# Changing a nanobody against a halobacterial copper-binding protein

The surface this nanobody covers is made mostly of loops. It offers a serine and a backbone available for hydrogen bonding, a nonpolar patch of valine and leucine side chains, and positively charged arginines on either side of that patch. It belongs to a plastocyanin/azurin family copper-binding protein from Halobacteria.

Target sequence: MAQETVKMEEYSFDPVRKTVSPDTAVVWKNVGSASHVVDSVQFHDVADQWQLRTQVLRSGDSAVYEFSEEGIYEYYCGLQGEDMCGVVLVGDVSLSKRLPCE

Starting nanobody: QVQLVESGGGLVQAGGSLRLSCAASGRTDGVKLMGWFRQAPGKEREFVAVVYVEDGHTDYAHSVKGRFTISRDNAKNTVYLQMNSLKPEDTAVYYCAVGEELYRIGEFDYWGQGTQVTVSS

Predicted complex (target, then binder):
Amino acid sequence: MAQETVKMEEYSFDPVRKTVSPDTAVVWKNVGSASHVVDSVQFHDVADQWQLRTQVLRSGDSAVYEFSEEGIYEYYCGLQGEDMCGVVLVGDVSLSKRLPCE
Amino acid sequence: QVQLVESGGGLVQAGGSLRLSCAASGRTDGVKLMGWFRQAPGKEREFVAVVYVEDGHTDYAHSVKGRFTISRDNAKNTVYLQMNSLKPEDTAVYYCAVGEELYRIGEFDYWGQGTQVTVSS
Repeated sequence: MAQETVKMEEYSFDPVRKTVSPDTAVVWKNVGSASHVVDSVQFHDVADQWQLRTQVLRSGDSAVYEFSEEGIYEYYCGLQGEDMCGVVLVGDVSLSKRLPCE
Repeated sequence: QVQLVESGGGLVQAGGSLRLSCAASGRTDGVKLMGWFRQAPGKEREFVAVVYVEDGHTDYAHSVKGRFTISRDNAKNTVYLQMNSLKPEDTAVYYCAVGEELYRIGEFDYWGQGTQVTVSS
């Protein structure tokens, strides 16, 4: 299974938009000092519903989710709110709409 | 059951300071998180600061980091929010909150009634 990383910086996900193939594990790694939570959300009707609610991720902590299906999977930091958000684009998909954090 | 009473709100000029207090009473032995949230008119309630009871670690919203300080008096089950360098955008009702679960910061179990902070320009 392929593995890709999204960094959690002090107040942002890097990158905000991450494209991966199906059957990819995405790792959110906290590289800053602030704590974060990765919470699934559906900001847009075109995005997919999904379920992720991590525990609190302190500096150096990671969380993993395995994406098997093509789709648009939106999320945000449950601590900082929608101004810290991102999307995983799985497969040949795109999101033309703006995220709250853009 | 935990009861929370906030105090210390008021009117202050931009650049000024206020200190909020929140006294917790009742069954507090299960409390793991103590924090502050705020809600400005027409906006969603937002996280401000939290302290973790176990190890004293603190987290802050980006907009207040470096200006606000959360602290806790272990002996009195009281949490404080020292607010310095206040800006008009800090105007809001400030809520004290406590939680018994560590994994969900935004879903605190008990809330106070709120105290108004108004920052004039």

Residues are numbered sequentially along each chain, without an antibody numbering scheme. All structures and outcomes described here come from computation, and none has been checked in the laboratory.

In the starting complex, the binder's CDR2 loop places Asp55 in a salt bridge with target Arg58, while His57 and Asp59 hydrogen-bond to target Ser35. In CDR3, Tyr103 lies against target Gln55, Ile105 meets Val56 and Leu79, and both Arg104 and Glu107 are near target Arg53. Framework residues Phe47, Tyr60 and His62 cover target Leu79, Gln80 and Tyr11. Every change below is made in the binder, starting from the best design so far.

## Round 1: Val31Thr/Tyr52Phe/Arg104Phe

With Val31Thr/Tyr52Phe/Arg104Phe, predicted binding is improved. Arg104 holds a positive charge near target Arg53, whereas the neutral Phe104 rests against that arginine, plausibly relieving repulsion. In CDR2, Tyr52 only grazes target Ser35, Val56 and Arg58; without the hydroxyl, Phe52 settles against Val56 and Arg58. Position 31, in CDR1, makes no lasting contact either way. The credit cannot be divided among the changes, and all three are carried forward.

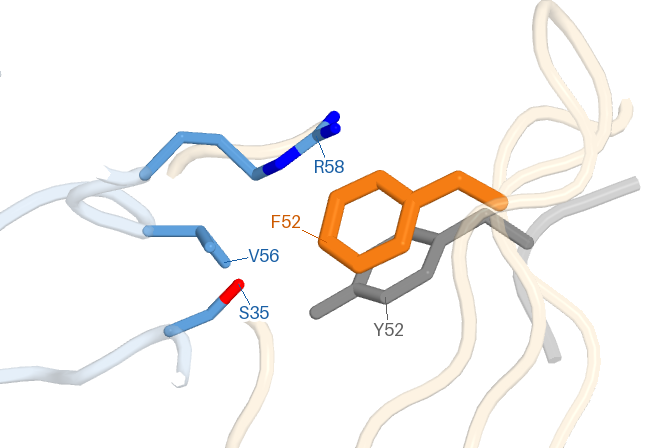
Tyr52Phe beside target Ser35, Val56 and Arg58, with the old side chain gray, the new one orange and target residues blue. Dashes in these pictures mark polar contacts in a single prediction; the text follows the consensus of the predictions, so the two can differ.

## Round 2: Phe52Gln/Asp59Asn/Glu107Asp

Phe52Gln/Asp59Asn/Glu107Asp sharply reduces predicted binding, and the complex cannot be modelled reliably. Only the old contacts can guide an explanation. Glutamine removes the ring lying on target Val56 and Arg58, asparagine neutralizes the carboxylate bonded to Ser35, and the shorter Asp107 may fail to reach Arg53. Any of these could matter, and the set is discarded.

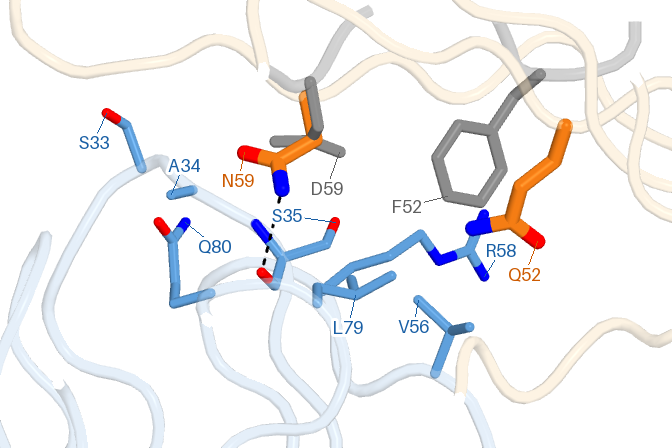
Asp59Asn and Phe52Gln, with target residues including Ser35, Val56 and Arg58.

## Round 3: Asp59Thr/Tyr103Asn/Glu107Gly

Predicted binding falls steeply with Asp59Thr/Tyr103Asn/Glu107Gly. Thr59 preserves the hydrogen bonds to the side chain and backbone of target Ser35 and also touches Ala34. The visible losses are in CDR3: Gly107 gives up the salt bridge to target Arg53, Asn103 leaves Gln55 and merely brushes Arg53 and Thr54, and the unchanged Ile105 comes away from Val56. A loosened CDR3 may be responsible, although losing the charge at position 59 could contribute. None of the changes is kept.

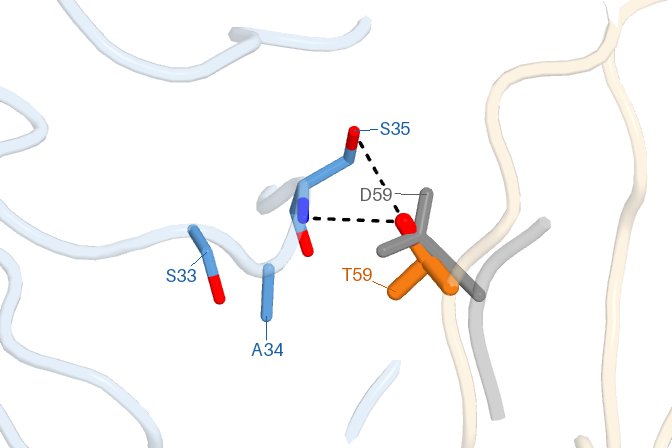
Asp59Thr next to target Ser33, Ala34 and Ser35.

## Round 4: Asp59Pro

Asp59Pro alone greatly reduces predicted binding and leaves no dependable model of the complex. Aspartate accepts hydrogen bonds from both the side chain and backbone of target Ser35, which a proline side chain cannot do. Proline also restricts the binder's own backbone, so the damage may come from lost bonds, a distorted CDR2, or both. Asp59 stays.

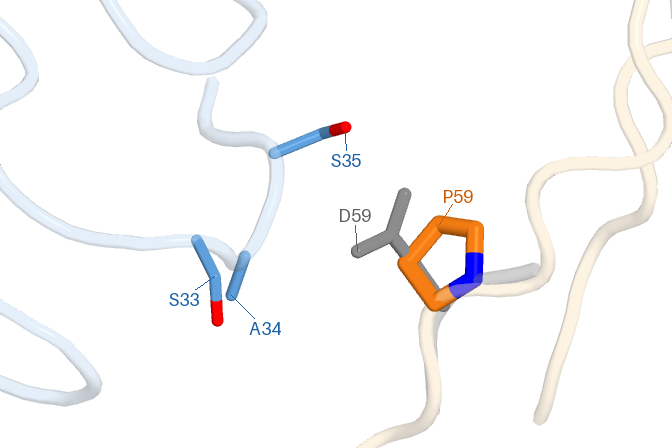
Asp59Pro overlaid on the earlier design's pose, near target Ser33, Ala34 and Ser35.

## Round 5: Gly106Leu

The single change Gly106Leu improves predicted binding. Glycine at this CDR3 position has no persistent contact with the target, while leucine reaches target Gly78 and Leu79. Burying a nonpolar side chain against another shields both from water, which is a likely source of the gain. Leu106 joins the best design so far.

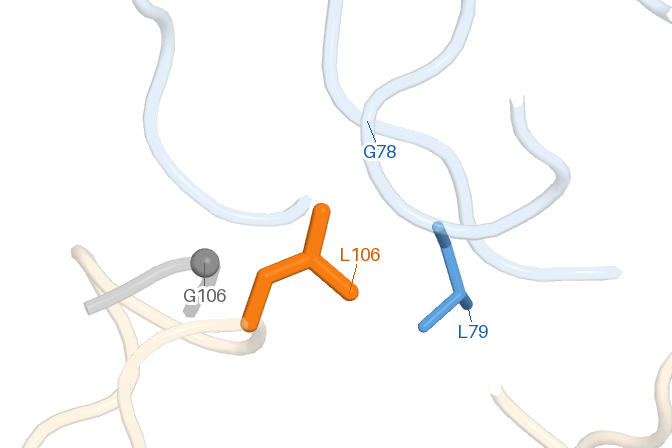
Gly106Leu with target Gly78 and Leu79.

## Round 6: His57Arg/Tyr103Gln/Leu106Thr

His57Arg/Tyr103Gln/Leu106Thr brings a large reduction in predicted binding. His57 bonds to target Ser35 and lies against Arg58; Arg57 bonds instead to the backbone of Ser33 and puts a positive charge beside Arg58. The binder's Phe52 also loses its contact with that arginine. Gln103 still meets target Gln55, but the smaller Thr106 retains only Gly78, losing Leu79. Repulsion and poorer nonpolar contact are both reasonable suspects, and the variant is dropped.

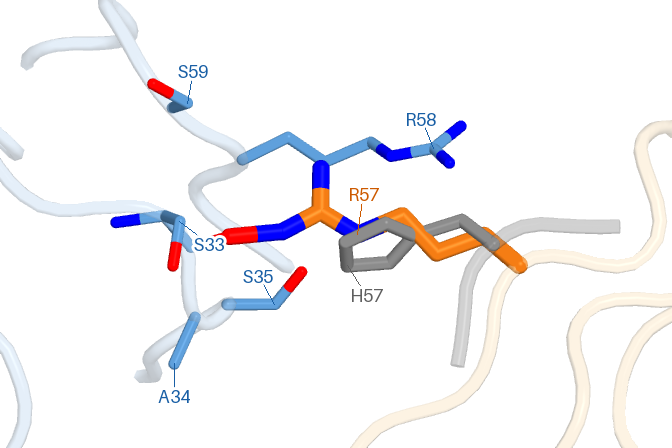
His57Arg among target residues including Ser33, Ser35 and Arg58.

## Round 7: Val53Ala

After Val53Ala, predicted binding is essentially unchanged. The binder's position 53 is in CDR2, but neither valine nor alanine engages the target steadily, so trimming it has little to disturb at the interface. Val53 is retained.

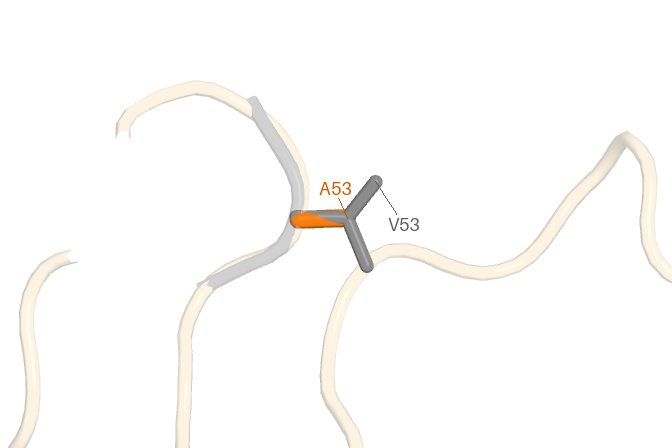
Val53Ala, with no target residue close enough to be drawn.

## Round 8: Asp59Phe/Phe104Asn/Leu106Ile

For Asp59Phe/Phe104Asn/Leu106Ile, predicted binding is much reduced, and no trustworthy arrangement of the proteins emerges. In the best design so far, Asp59 fits against target Ala34 and Ser35, where a bulky ring could neither fit easily nor replace its hydrogen bonds. Phe104 now only skims target Arg53, and isoleucine at 106 changes the shape presented to Gly78 and Leu79. Position 59 is the likeliest cause, though it is not isolated here. The set is rejected.

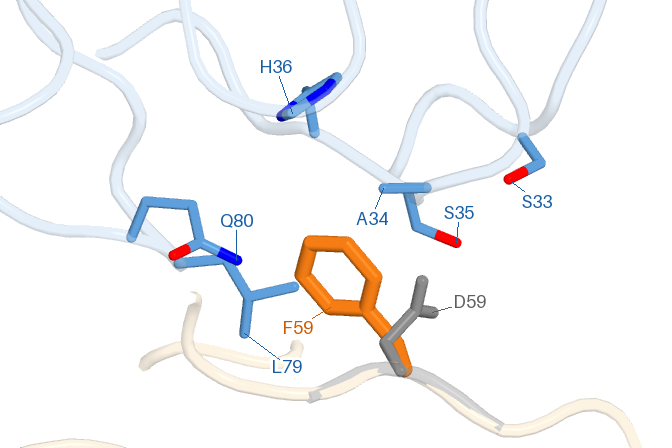
Asp59Phe laid onto the earlier design's pose, with target residues including Ala34, Ser35 and Leu79.

## Round 9: Asp55Arg/Leu102Met/Tyr103Gln

Asp55Arg/Leu102Met/Tyr103Gln lowers predicted binding severely, leaving the binder without a reliable placement. Asp55 pairs with target Arg58, so arginine here would turn an attraction into a repulsion. The other changes affect Leu102, which hardly reaches target Val56, and Tyr103, which lies on Gln55. The charge reversal is the most natural explanation, and the best design so far stands.

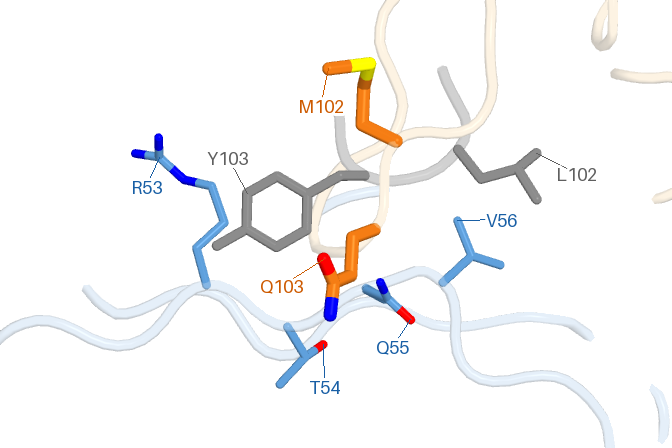
Tyr103Gln and Leu102Met on the earlier design's pose, beside target Arg53, Thr54, Gln55 and Val56.

## Round 10: Leu102Tyr/Phe104Leu/Leu106Met

Leu102Tyr/Phe104Leu/Leu106Met leaves predicted binding about where it was. Tyr102 loses a marginal contact with target Val56, and Met106 does not maintain leucine's contact with Gly78 and Leu79. Leu104, however, sits against target Arg53 more fully than phenylalanine does. Gains and losses may offset each other, and the changes are not adopted.

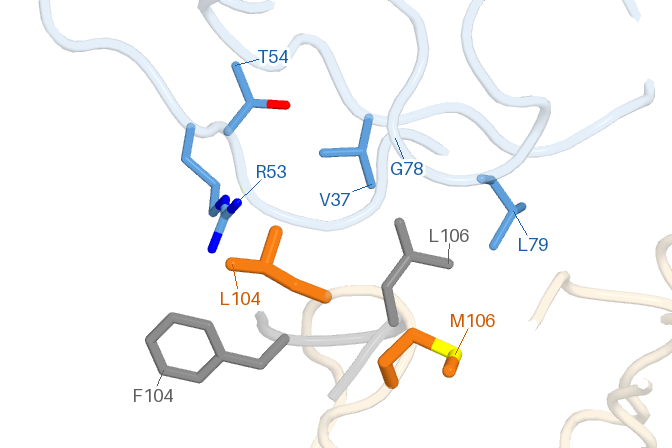
Leu106Met and Phe104Leu, with target residues including Arg53, Gly78 and Leu79.

## Round 11: Tyr103Arg/Phe104Tyr/Leu106Gly

Predicted binding is largely unaffected by Tyr103Arg/Phe104Tyr/Leu106Gly. Arg103 makes only glancing contact with target Gln55 and Val56, Gly106 gives up Gly78 and Leu79, and Tyr104 rests on Arg53. Since leucine at 106 helped on its own, a loss might be expected. Tyr104 may compensate, but the contacts do not settle the matter. The best design so far is kept.

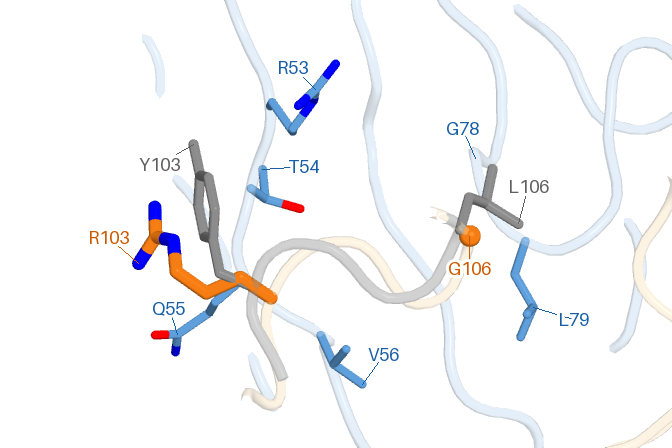
Tyr103Arg and Leu106Gly near target residues including Gln55, Val56, Gly78 and Leu79.

## Round 12: His57Tyr

His57Tyr strongly reduces predicted binding. Like histidine, tyrosine bonds to target Ser35 and lies against Arg58, and it adds a hydrogen bond to the backbone of Ser33. These local contacts do not explain the result. One clue is that the binder's Leu106 loses contact with target Leu79, suggesting that the larger ring shifts how the nanobody sits. His57 remains.

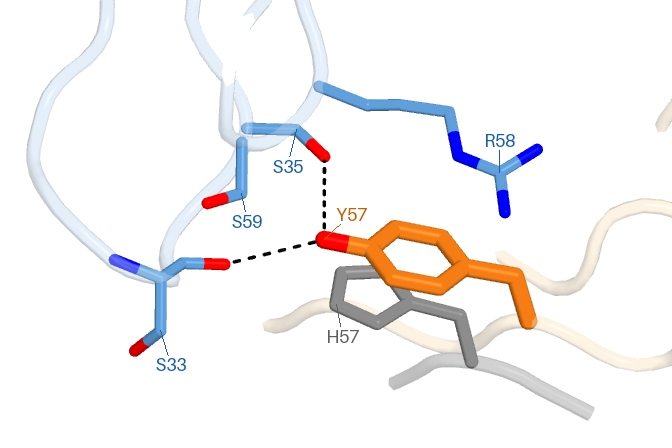
His57Tyr with target Ser33, Ser35, Arg58 and Ser59.

## Round 13: Val53Ala/Glu101Thr/Ile105Gly

With Val53Ala/Glu101Thr/Ile105Gly, predicted binding holds roughly steady. Binder positions 53 and 101 have no sustained target contact before or after. Gly105 surrenders isoleucine's contacts with target Val56 and Leu79 but forms a backbone-to-backbone hydrogen bond with Thr54. Around it, Leu106 trades target Gly78 for Val56, Asp59 reaches Leu79, and Tyr103 leaves Gln55. Neighbors appear to cover the surface that isoleucine vacates. The variant is not carried forward.

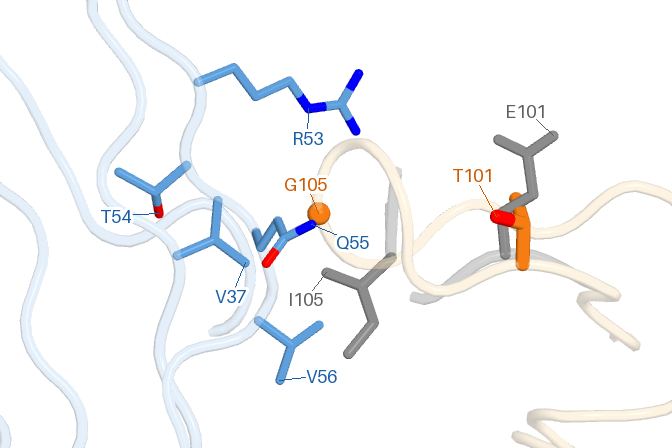
Ile105Gly and Glu101Thr, with the old binder laid onto the new pose, near target residues including Thr54, Gln55 and Val56.

## Round 14: Glu100Asp/Phe104Arg/Leu106Gly

Glu100Asp/Phe104Arg/Leu106Gly reduces predicted binding. Arg104 engages much more of the target than Phe104, lying against Val37, Asp39 and Arg53, forming a salt bridge with Asp39 and bonding to the backbone of Thr54. Yet it also restores a like charge beside Arg53. Gly106 loses target Gly78 and Leu79, while position 100 stays out of contact.

Elsewhere, Phe52 leaves target Arg58, Ile105 leaves Val56, and Tyr103 moves from Gln55 to Val56. The new salt bridge apparently cannot pay for the repulsion and lost packing, and the set is discarded.

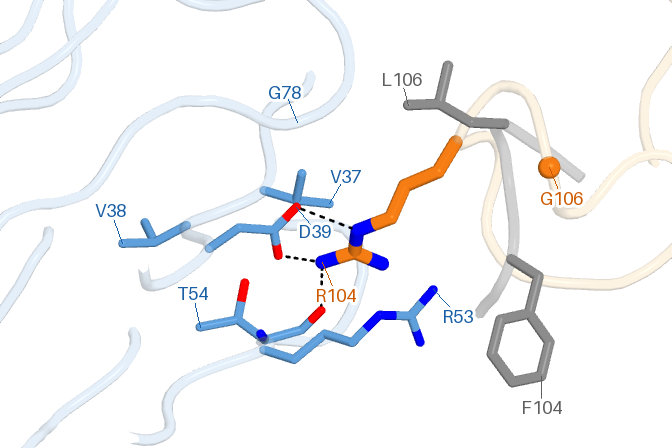
Phe104Arg and Leu106Gly, with the old binder laid onto the new pose, among target residues including Asp39, Arg53 and Gly78.

## Round 15: Phe52Tyr/His57Glu/Leu106Phe

A large drop in predicted binding follows Phe52Tyr/His57Glu/Leu106Phe, and the docking becomes uncertain. Tyr52 returns a hydroxyl to the ring facing target Val56 and Arg58, and Phe106 adds bulk at Gly78 and Leu79. Glutamate at 57 might seem a good partner for Arg58, but it removes the histidine ring and adds negative charge near the binder's own Asp55 and Asp59. The effects cannot be separated, and none of the changes is kept.

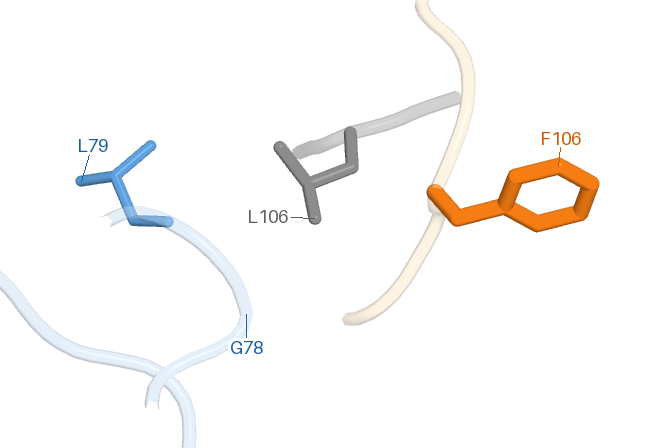
Leu106Phe superimposed on the earlier design's pose, by target Gly78 and Leu79.

## Round 16: Asp55Leu

Predicted binding is greatly reduced by Asp55Leu, with no reliable complex to inspect. Leucine resembles aspartate in shape but cannot form its salt bridge with target Arg58. This isolated change suggests that losing the negative charge is costly even without the reversal of round 9. Asp55 stays.

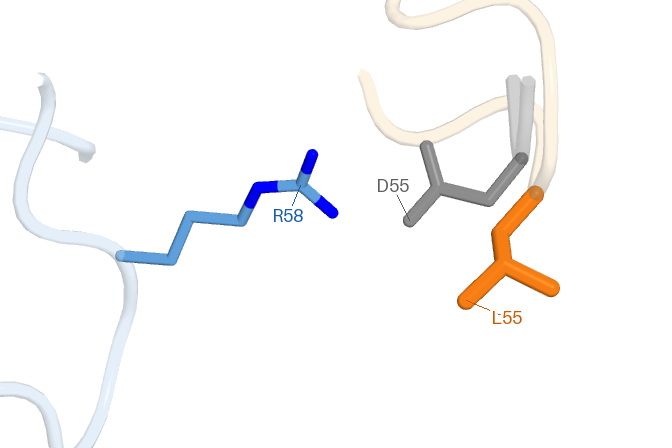
Asp55Leu beside target Arg58.

## Round 17: Met34Val

Met34Val makes no appreciable difference to predicted binding. Neither side chain at this CDR1 position has a stable contact with the target, and the binder appears to tolerate the smaller one. Met34 is retained.

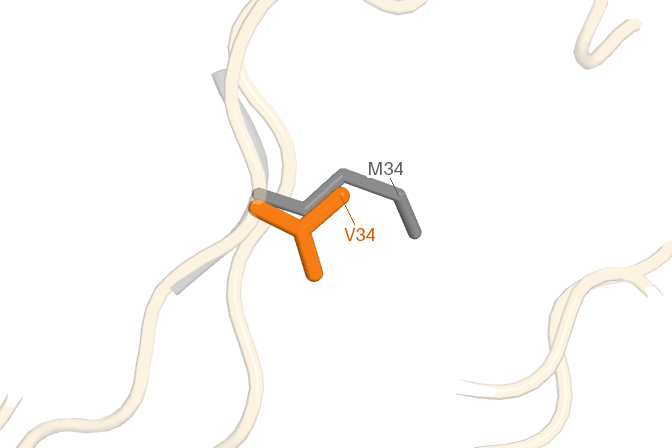
Met34Val, with no target residue near enough to appear.

## Round 18: Glu54Asp/Gly99Ser/Ile105Gly

Glu54Asp/Gly99Ser/Ile105Gly improves predicted binding. Position 54 in CDR2 and position 99 in CDR3 make no steady target contact in either form. Gly105 gives up target Val56 and Leu79 and only lightly meets Thr54 and Gln55. As in round 13, Leu106 moves from target Gly78 onto Val56, and Tyr103 leaves Gln55.

Removing the isoleucine may let CDR3 reseat itself. However, Ile105Gly brought no gain with different partners, so Asp54 or Ser99 may contribute indirectly through loop shape. All three changes are carried forward.

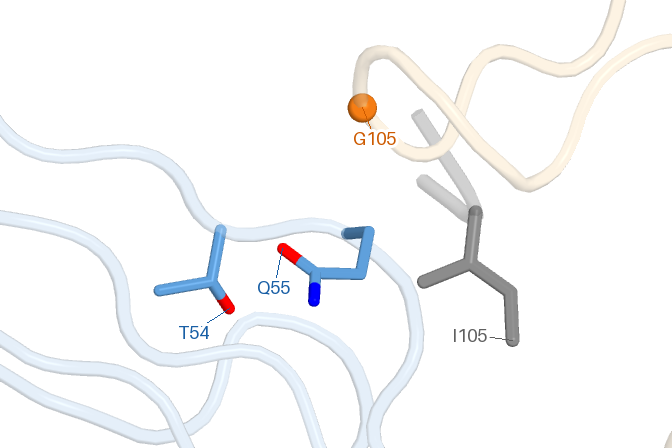
Ile105Gly, with the old binder laid onto the new pose, next to target Thr54 and Gln55.

## The resulting design

The best design overall comes from round 18 and carries Val31Thr/Tyr52Phe/Glu54Asp/Gly99Ser/Arg104Phe/Ile105Gly/Gly106Leu. Its predicted binding is greatly improved over the starting nanobody, and its interface is modelled with confidence.

Final nanobody: QVQLVESGGGLVQAGGSLRLSCAASGRTDGTKLMGWFRQAPGKEREFVAVVFVDDGHTDYAHSVKGRFTISRDNAKNTVYLQMNSLKPEDTAVYYCAVSEELYFGLEFDYWGQGTQVTVSS

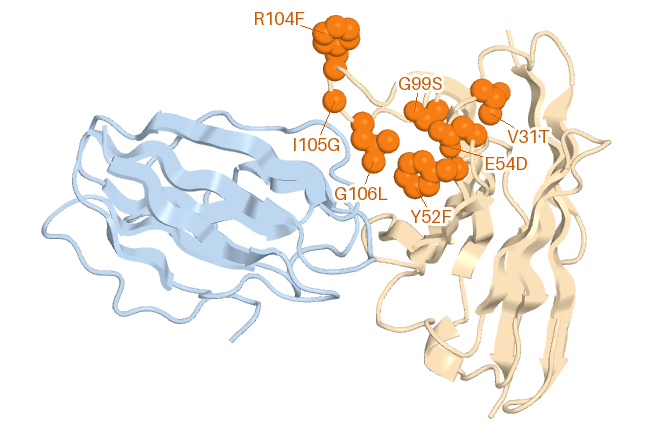
The whole final complex, with the target pale blue, the binder pale orange and side chains that differ from the start as orange spheres.

## What this target wants from a binder

The predictions favor a closely matched polar CDR2. Binder Asp55 supplies a negative charge for target Arg58, and Asp59 supplies a compact acceptor for Ser35. His57 lies against Arg58 and, in the final model, bonds to the backbone of Ser33. Every variant that alters one of these positions has much lower predicted binding, including a single change at each. Beside them, Phe52 offers a nonpolar ring to target Ser35, Val56 and Arg58.

In CDR3, the predictions favor nonpolar coverage of target Val37, Val56 and Leu79. Leu106 provides it in the final design and bonds through its backbone to Arg53, while Leu102 also meets Val56. This loop allows more variety: position 105 can be glycine, and phenylalanine, leucine and tyrosine at 104 all occur in designs with similar predicted binding. The framework completes the interface, with Phe47 on target Leu79, His62 on Tyr11, and backbone hydrogen bonds from Tyr60 and His62 to Gln80, although these positions are never varied.

The predictions weigh against positive charges facing target Arg53 or Arg58, against losing the carboxylate at binder position 55 or 59, and against replacing His57 with a larger ring, even one that keeps its contacts.